# Side-chain substitutions in a nanobody designed against a GNAT family N-acetyltransferase

The target is a GNAT family N-acetyltransferase, or possibly one domain of it. The site considered here lies toward the N-terminus of the chain and comprises helical segments and a short loop.

Target sequence: MHGVTRVEDDAERADALDVRYAVFVDEQGVPEDVEVDEHEADATHYVAYVDGNPVGAARYREHDDETVKVERVAVRESHRGEGWGAHLMDAVETDAREAGYERAVLHAQTPVVGFYEARGYEVIGETFEEAGIPHVEMAKPL

Starting nanobody (VHH) sequence: EVQLVESGGGLVQAGGSLRLSCVASGITVSGKVMAWYRQPPGNERDWVATIIDKRPYYADSVKGRFTVSRDNAKNTLYLQMNSLEPEDTATYYCWDISRNIWGQGTLVTVSS

This is the structural model for those sequences.
């Protein structure tokens, strides 16, 4: 398998979580009980594959009747800079739009704000810290 | 109906060992993301370990002492706990992360 897919079975779910554990828990030091939260079961999950190997993950969940929250966007260090973040966001945004949501919001780590701005997200608040890392809230019409 | 049933808890002296079991019914443990959490008396649930396929992840407080594994033929998740300390006293739960299904818990008491 090569490309981004929406998680539809247990194997794909395990692959998406493996990427998130590697990036957020191991690499960034995010506490596991912060990373895996109450929204895990109700969110829509995505995994990116290179030659059958999971390299990226993302999820979205309903924020309100019109808005999704995009979360947990991760790419393994070995595959950063290859466009997988953009492919994951394309899949998330396409599916959320088709499901009838009008807006996406997210919390961007400050070094990657430019990535989201290039995709049409705008900063909608002041900088804050989350898990000890500076973030800003951003939003985009779908 | 999916159910997770933990067993193997009990009273043990500090430095001792226990093996907890989590037997699943209505679902196979193979291919699932399964976790162990614990709830110390009067506290919130704390993460202990997660197993993804064959790859385990552990909380820092239990690394080197606890081992998570699964036996697909018995449809059972295990937690081997060695070098137990009084701070390990808790009710231990297994959790199917994807389905948000918890077991009922098994009590472990480690006496000093």
């Amino acid at each position: 398998m090569h490309g981004v897919t929406r998680v539809e079975d247990d194997a794909e779910r395990a692959d998406a979580l493996d990427v998130r554990y590697a990036v957020f828990v191991d690499e960034q030091g995010v506490p596991e009980d912060v990373e895996v939260d109450e929204h895990e079961a109700d969110a829509t999950h995505y995994v990116a594959y290179v030659d059958g190997n999971p390299v990226g993950a993302a999820r979205y969940r309903e924020h309100d009747d019109e808005t999704v929250k995009v979360e947990r966007v991760a790419v393994r260090e070995s595959h950063r800079g290859e466009g997988w973040g953009a492919h994951l966001m394309d899949a998330v945004e396409t599916d959320a739009r088709e499901a009838g949501y009008e807006r996406a919001v997210l919390h961007a780590q400050t070094p990657v704000v430019g990535f989201y701005e290039a995709r049409g997200y705008e900063v909608i608040g002041e900088t804050f810290e989350e898990a000890g890392i500076p973030h800003v809230e951003m939003a985009k019409p779908l | 109906e999916v159910q997770l049933v933990e067993s193997g808890g009990g009273l043990v002296q500090a430095g001792g060992s226990l093996r907890l079991s989590c037997v699943a019914s209505g679902i196979t443990v193979s291919g699932k993301v399964m976790a162990w959490y614990r709830q110390p008396p009067g506290n919130e649930r704390d993460w202990v370990a997660t197993i993804i396929d064959k790859r385990p992840y552990y909380a820092d407080s239990v690394k080197g002492r606890f081992t998570v594994s699964r036996d697909n033929a018995k449809n059972t998740l295990y937690l081997q706990m060695n070098s137990l300390e009084p701070e390990d006293t808790a009710t231990y739960y297994c959790w199917d992360i994807s389905r948000n299904i918890w077991g009922q818990g098994t009590l472990v008491t480690v006496s000093s």

Numbering is sequential along each chain and follows no antibody scheme. Every structure and binding effect described here is computed rather than measured. Each design is compared with the baseline, the best sequence up to that point, and all substitutions are in the binder.

## Positions across the CDR loops

Design 1 combines R55K+I97V, in CDR2 and CDR3, and the predicted effect is negative. The substitutions keep a positive charge and shorten a hydrophobic side chain. Neither this design nor the starting nanobody is placed reliably on the target, so contacts cannot explain the result.

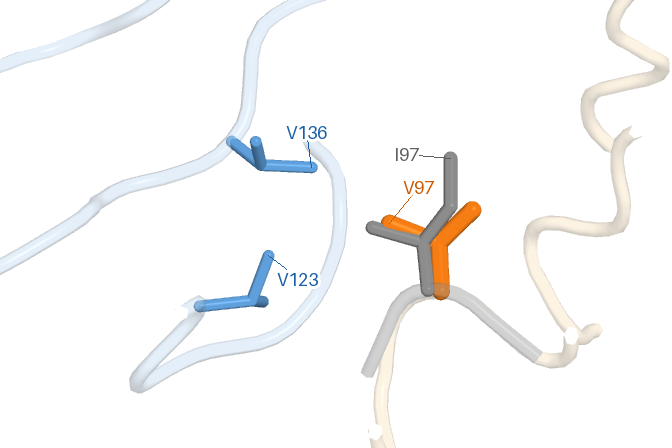
I97V near target Val123 and Val136, with the old binder overlaid on the new pose (in all close-ups, old side chain gray, new orange, target residues blue). These views use one predicted model apiece and draw its polar contacts as dashes; the text goes by what most predictions agree on, which may be fewer bonds.

For design 2, T50I+I97F, the predicted effect is also negative. CDR2 loses a hydroxyl and CDR3 gains an aromatic ring, but the binding mode remains too uncertain to interpret.

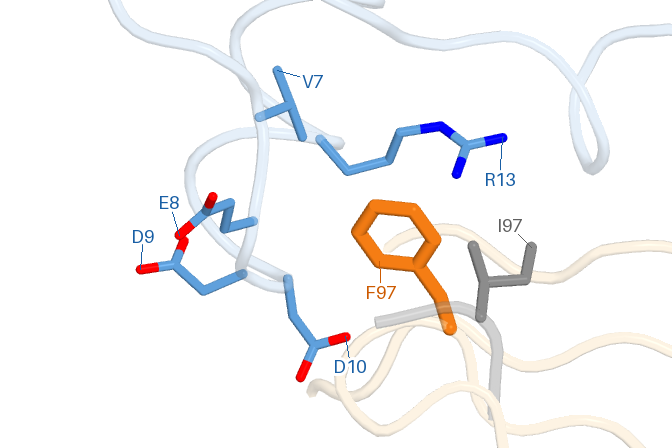
I97F with target Val7, Glu8, Asp9, Asp10 and Arg13, the old binder overlaid on the new pose.

T50Y alone, in design 3, has a negative predicted effect. A bulky ring may fit poorly in place of the small threonine, although no dependable placement supports this inference.

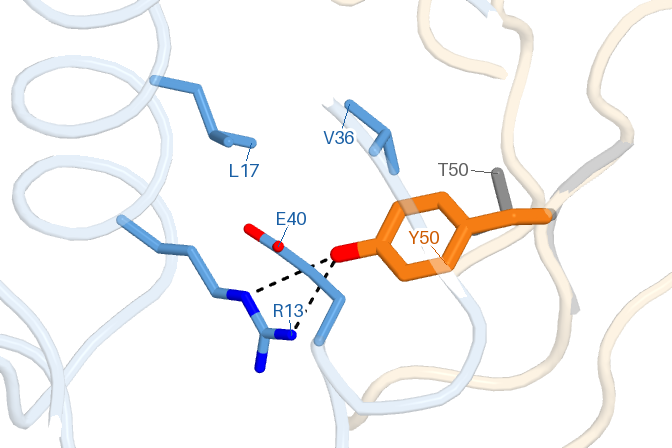
T50Y with target Arg13, Leu17, Val36 and Glu40, the old binder overlaid on the new pose.

Design 4 introduces V33T+Y57N, with a negative predicted effect. Both substitutions trade hydrophobic surface for polar groups, in CDR1 and CDR2 respectively. This may leave less surface to bury, but the complex is again unresolved.

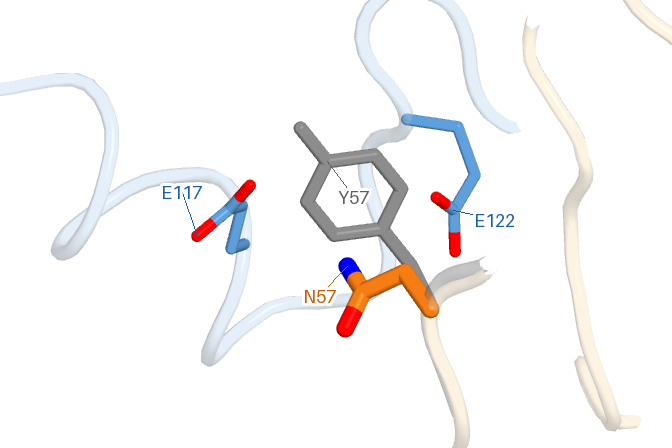
Y57N with target Glu117 and Glu122, the old binder overlaid on the new pose.

With K32A+Y57F, design 5 is predicted to be roughly neutral. Binder Phe57 rests against target Tyr21, while binder Ala32 has no consistent partner. The ring contact brings no net advantage, and the starting sequence remains the baseline.

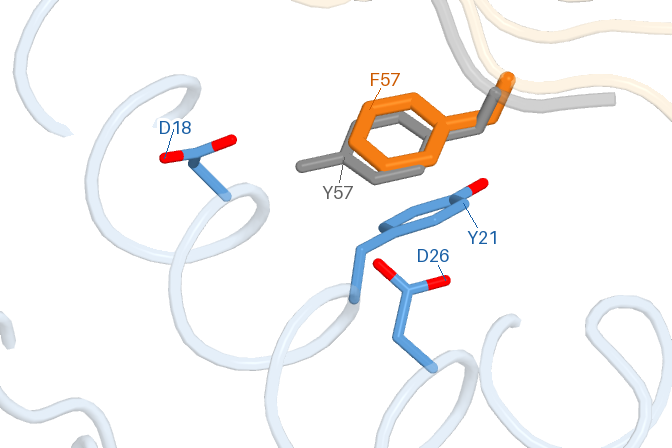
Y57F with target Asp18, Tyr21 and Asp26.

## The CDR2 surface

Design 6 carries D53N alone, and the predicted effect is positive. Binder Asn53 only grazes target Asp15, but the nanobody now adopts a defined position. Asparagine is about the size of aspartate and is uncharged, so it plausibly relieves repulsion from target Asp15 and nearby Asp18. D53N enters the baseline.

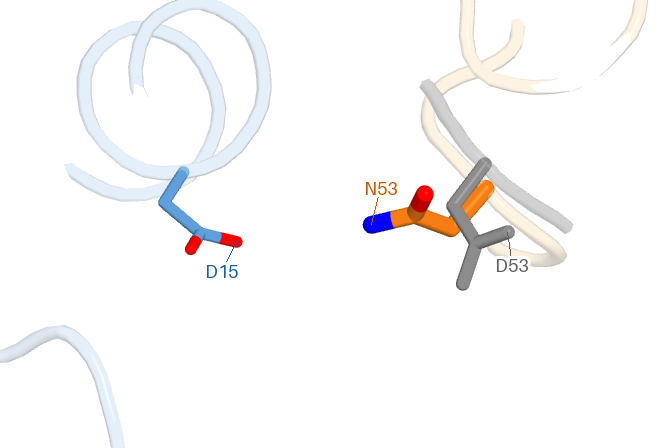
D53N with target Asp15.

Adding T50I+Y57F in design 7 has a strongly negative predicted effect. In the baseline, binder Thr50 lies against target Tyr21 and hydrogen-bonds to it. Binder Tyr57 hydrogen-bonds to target Asp18 and contacts target Tyr21 and Asp26. Both substitutions remove a hydroxyl, and the defined placement disappears. The hydrogen bonds may help hold this baseline in position, though neither is tested separately.

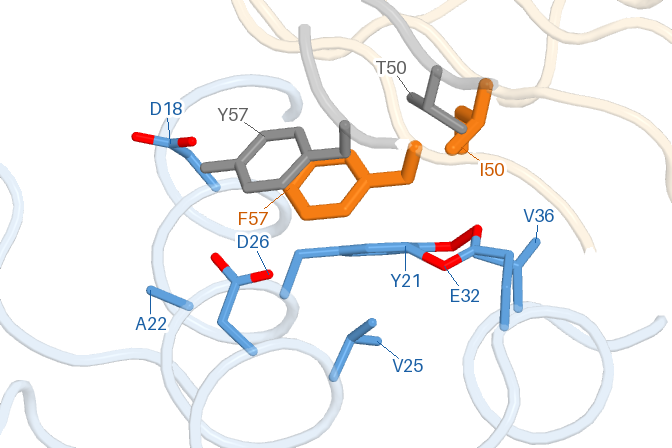
T50I and Y57F with target residues including Asp18, Tyr21, Asp26 and Glu32.

In design 8, I52L+R55G, the predicted effect is again strongly negative. Binder Ile52 had nestled among Ala14, Leu17, Asp18 and Tyr21 on one face of a target helix, and binder Arg55 had formed a salt bridge with target Asp18. The new design has no reliable orientation. Leucine branches differently from isoleucine, while glycine removes the charge and adds backbone flexibility, so either could be responsible.

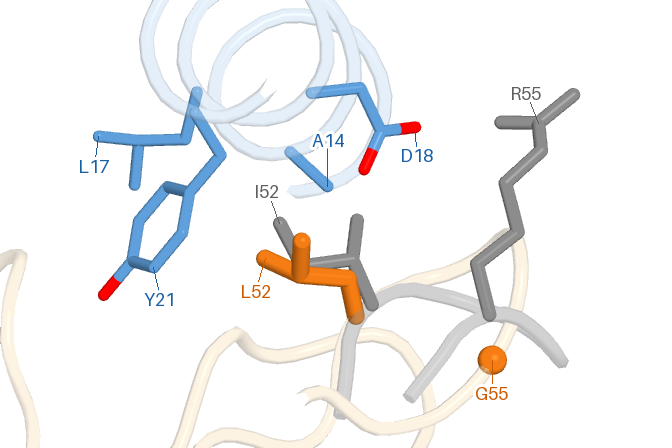
I52L and R55G with target Ala14, Leu17, Asp18 and Tyr21.

## CDR1 and the flanks of CDR2

Design 9 places G31V+K32A in CDR1, and the predicted effect is strongly positive. Binder Gly31 had only skimmed target Asp10 and Ala14, whereas Val31 packs against Asp10. Binder Lys32 had packed against that same aspartate and formed a salt bridge with it, while Ala32 scarcely reaches it.

Elsewhere, binder Ser98 gains a hydrogen bond to target Arg13. Binder Tyr37 loses its hydrogen bond to target Glu32, and binder Thr50 loses its hydrogen bond and packing with target Tyr21. These scattered changes suggest that the nanobody settles into a slightly different fit that outweighs the lost polar contacts. Both substitutions are carried forward.

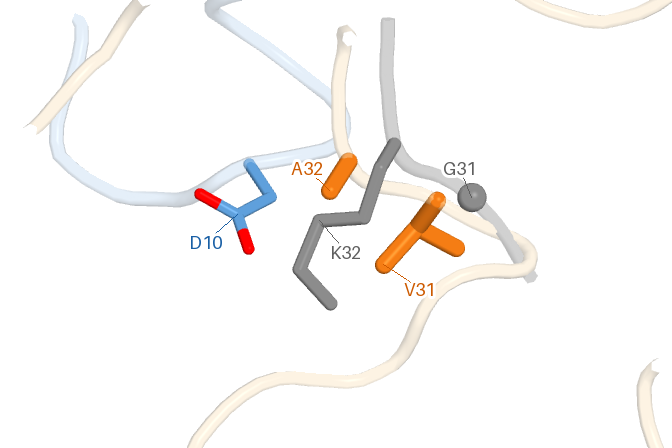
G31V and K32A with target Asp10.

S30D+Y57F gives design 10 a strongly negative predicted effect. Binder position 30 has no persistent target contact before or after, and either ring at position 57 meets target Tyr21, so the contacts do not explain the decline. One possibility is longer-range repulsion between the added carboxylate and the acidic site.

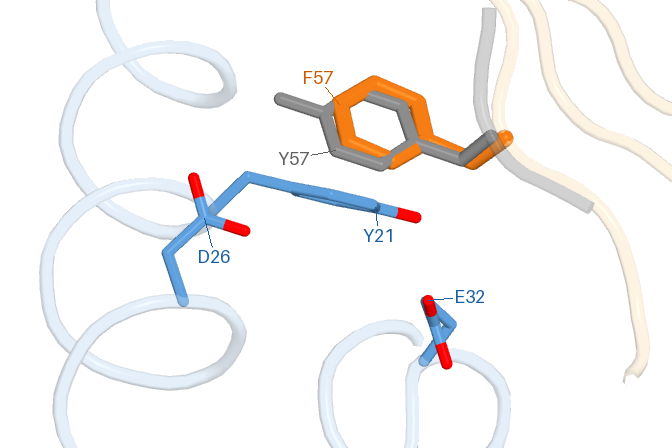
Y57F with target Tyr21, Asp26 and Glu32.

For design 11, T50I+P56I, the predicted effect is positive. Binder Thr50 had only marginal contact with target Tyr21, whereas Ile50 sits against target Glu32. Binder position 56 makes no lasting contact as either residue. Binder Tyr57 also gains packing with target Glu32, while binder Trp95 loses packing with target Val36.

Unlike in design 7, Thr50 has no hydrogen bond to the target left to lose, which may make isoleucine easier to accommodate. An effect of P56I on loop shape is also possible. The pair joins the baseline.

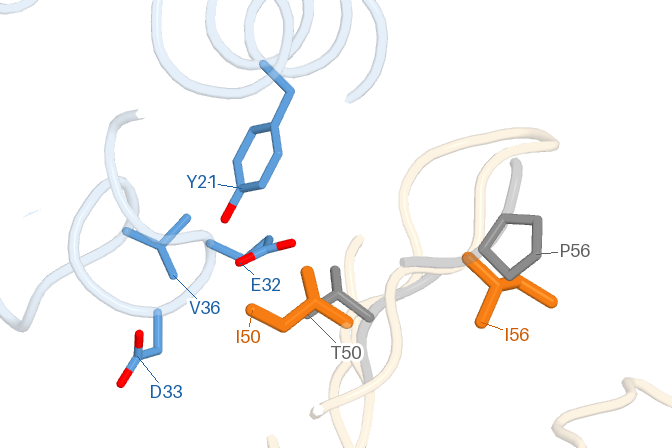
T50I and P56I with target Tyr21, Glu32, Asp33 and Val36.

## CDR3 and the neighbouring loops

Design 12 pairs Y57F+S98A, with a positive predicted effect. Binder Phe57 keeps the tyrosine's packing with target Tyr21 and Glu32. Binder Ala98 stays against target Arg13 without the serine's hydrogen bond. Removing hydroxyls while preserving packing may lower the cost of shedding water. Both substitutions are retained, but Y57F has now appeared in neutral, negative and positive designs and cannot be credited alone.

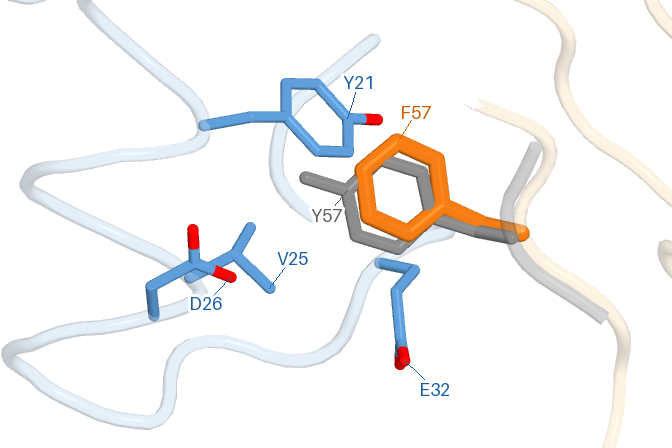
Y57F with target Tyr21, Val25, Asp26 and Glu32.

The predicted effect of I52G+W95Y, design 13, is strongly negative. Binder Ile52 had covered target Ala14, Leu17, Asp18 and Tyr21, but glycine merely brushes Asp18. Adjacent binder Asn53 also loses its hydrogen bond and packing with that aspartate. Binder Trp95 had lightly touched target Asp37, and Tyr95 finds no stable partner. Lost packing at position 52 is the likelier cause, although W95Y may contribute.

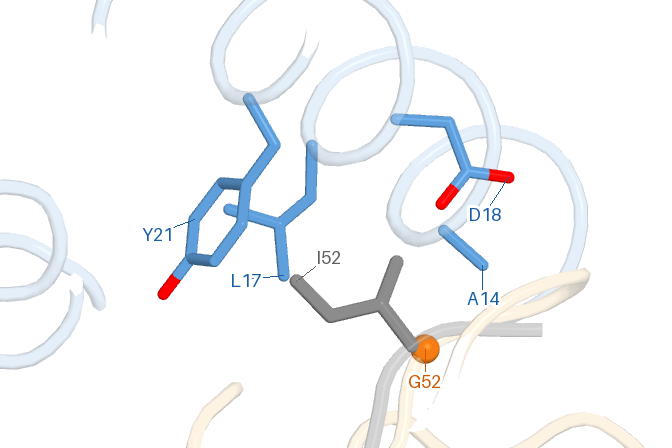
I52G with target Ala14, Leu17, Asp18 and Tyr21.

Design 14, R55H+R99L, also has a strongly negative predicted effect. In the baseline, binder Arg55 now forms its salt bridge with target Asp26, and binder Arg99 pairs with target Asp10. With a mostly neutral histidine and a nonpolar leucine in their place, the binding mode becomes uncertain. The arginines plausibly anchor the nanobody at opposite ends of this acidic stretch.

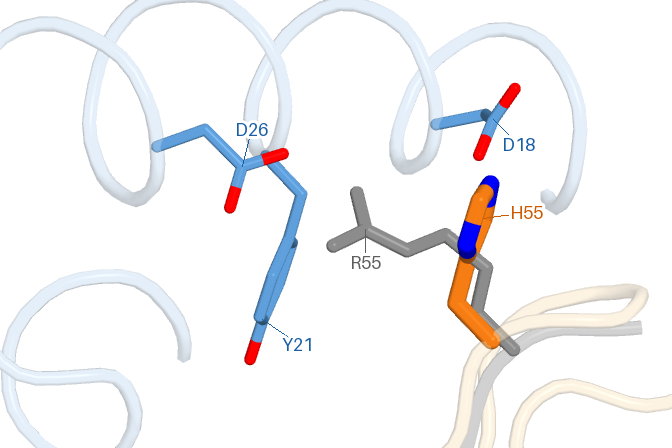
R55H with target Asp18, Tyr21 and Asp26.

With A32K+R99K in design 15, the predicted effect is strongly negative. Binder Lys99 preserves the salt bridge to target Asp10. Where binder Ala32 had grazed Asp10, the restored Lys32 lies against target Ala14, and binder Ile52 loses its packing with that alanine. Binder Ser30 gains packing with target Asp10, and binder Ala98 gains a backbone hydrogen bond to target Arg13. These mixed changes do not clearly account for so large a decline. Lys32 may crowd the helix face, or Lys99 may be a poor substitute for arginine's broad guanidinium group.

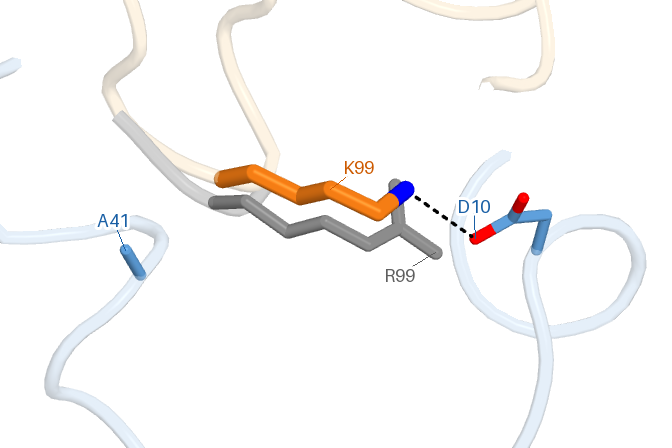
R99K with target Asp10 and Ala41.

## The interface as a whole

Design 12 is the best overall, carrying G31V+K32A+T50I+D53N+P56I+Y57F+S98A. Relative to the start, the predicted effect is strongly positive, and the interface is modelled with confidence.

Final sequence: EVQLVESGGGLVQAGGSLRLSCVASGITVSVAVMAWYRQPPGNERDWVAIIINKRIFYADSVKGRFTVSRDNAKNTLYLQMNSLEPEDTATYYCWDIARNIWGQGTLVTVSS

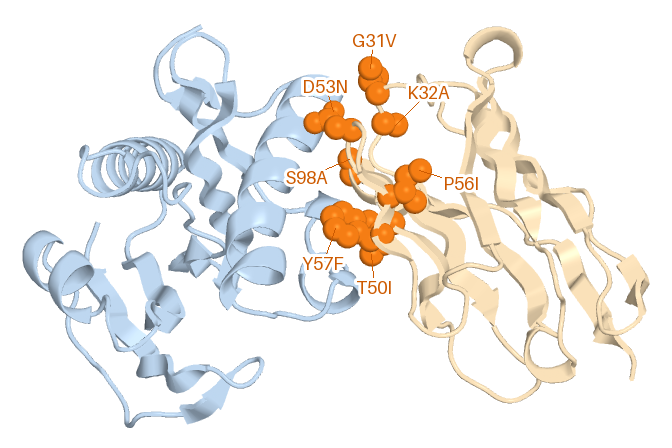
The final complex, with the target pale blue, the binder pale orange and side chains that differ from the start as orange spheres.

The predictions favor a binder with a hydrophobic centre. In the final model, binder Ile52 covers target Ala14, Leu17, Asp18 and Tyr21, and binder Val33 meets target Arg13, Ala14 and Leu17. Aromatic rings extend this surface, with binder Phe57 against target Tyr21 and Glu32, and binder framework Trp47 against target Glu32 and Asp33. Aliphatic side chains complete it: binder Val31 on target Asp10, binder Ala98 on target Arg13, and binder Ile97 on target Val36 and Glu40.

Around this centre, the predictions favor groups that complement the target's carboxylates. These are arginines at binder positions 55 and 99, and a neutral amide at 53, which in the final model hydrogen-bonds to target Asp15 and Asp18. Binder Asp46 remains close to the like-charged target Asp33, a possible liability left untested.

The predictions disfavor aspartate at binder position 53 and, in the starting sequence, tyrosine at 50. Paired substitutions also argue, less directly, against adding an acid at 30, restoring lysine at 32, or replacing Ile52 or either arginine. Hydroxyl removal at 50 and 57 appears to depend on context, being favored here only after their hydrogen bonds to the target have already gone.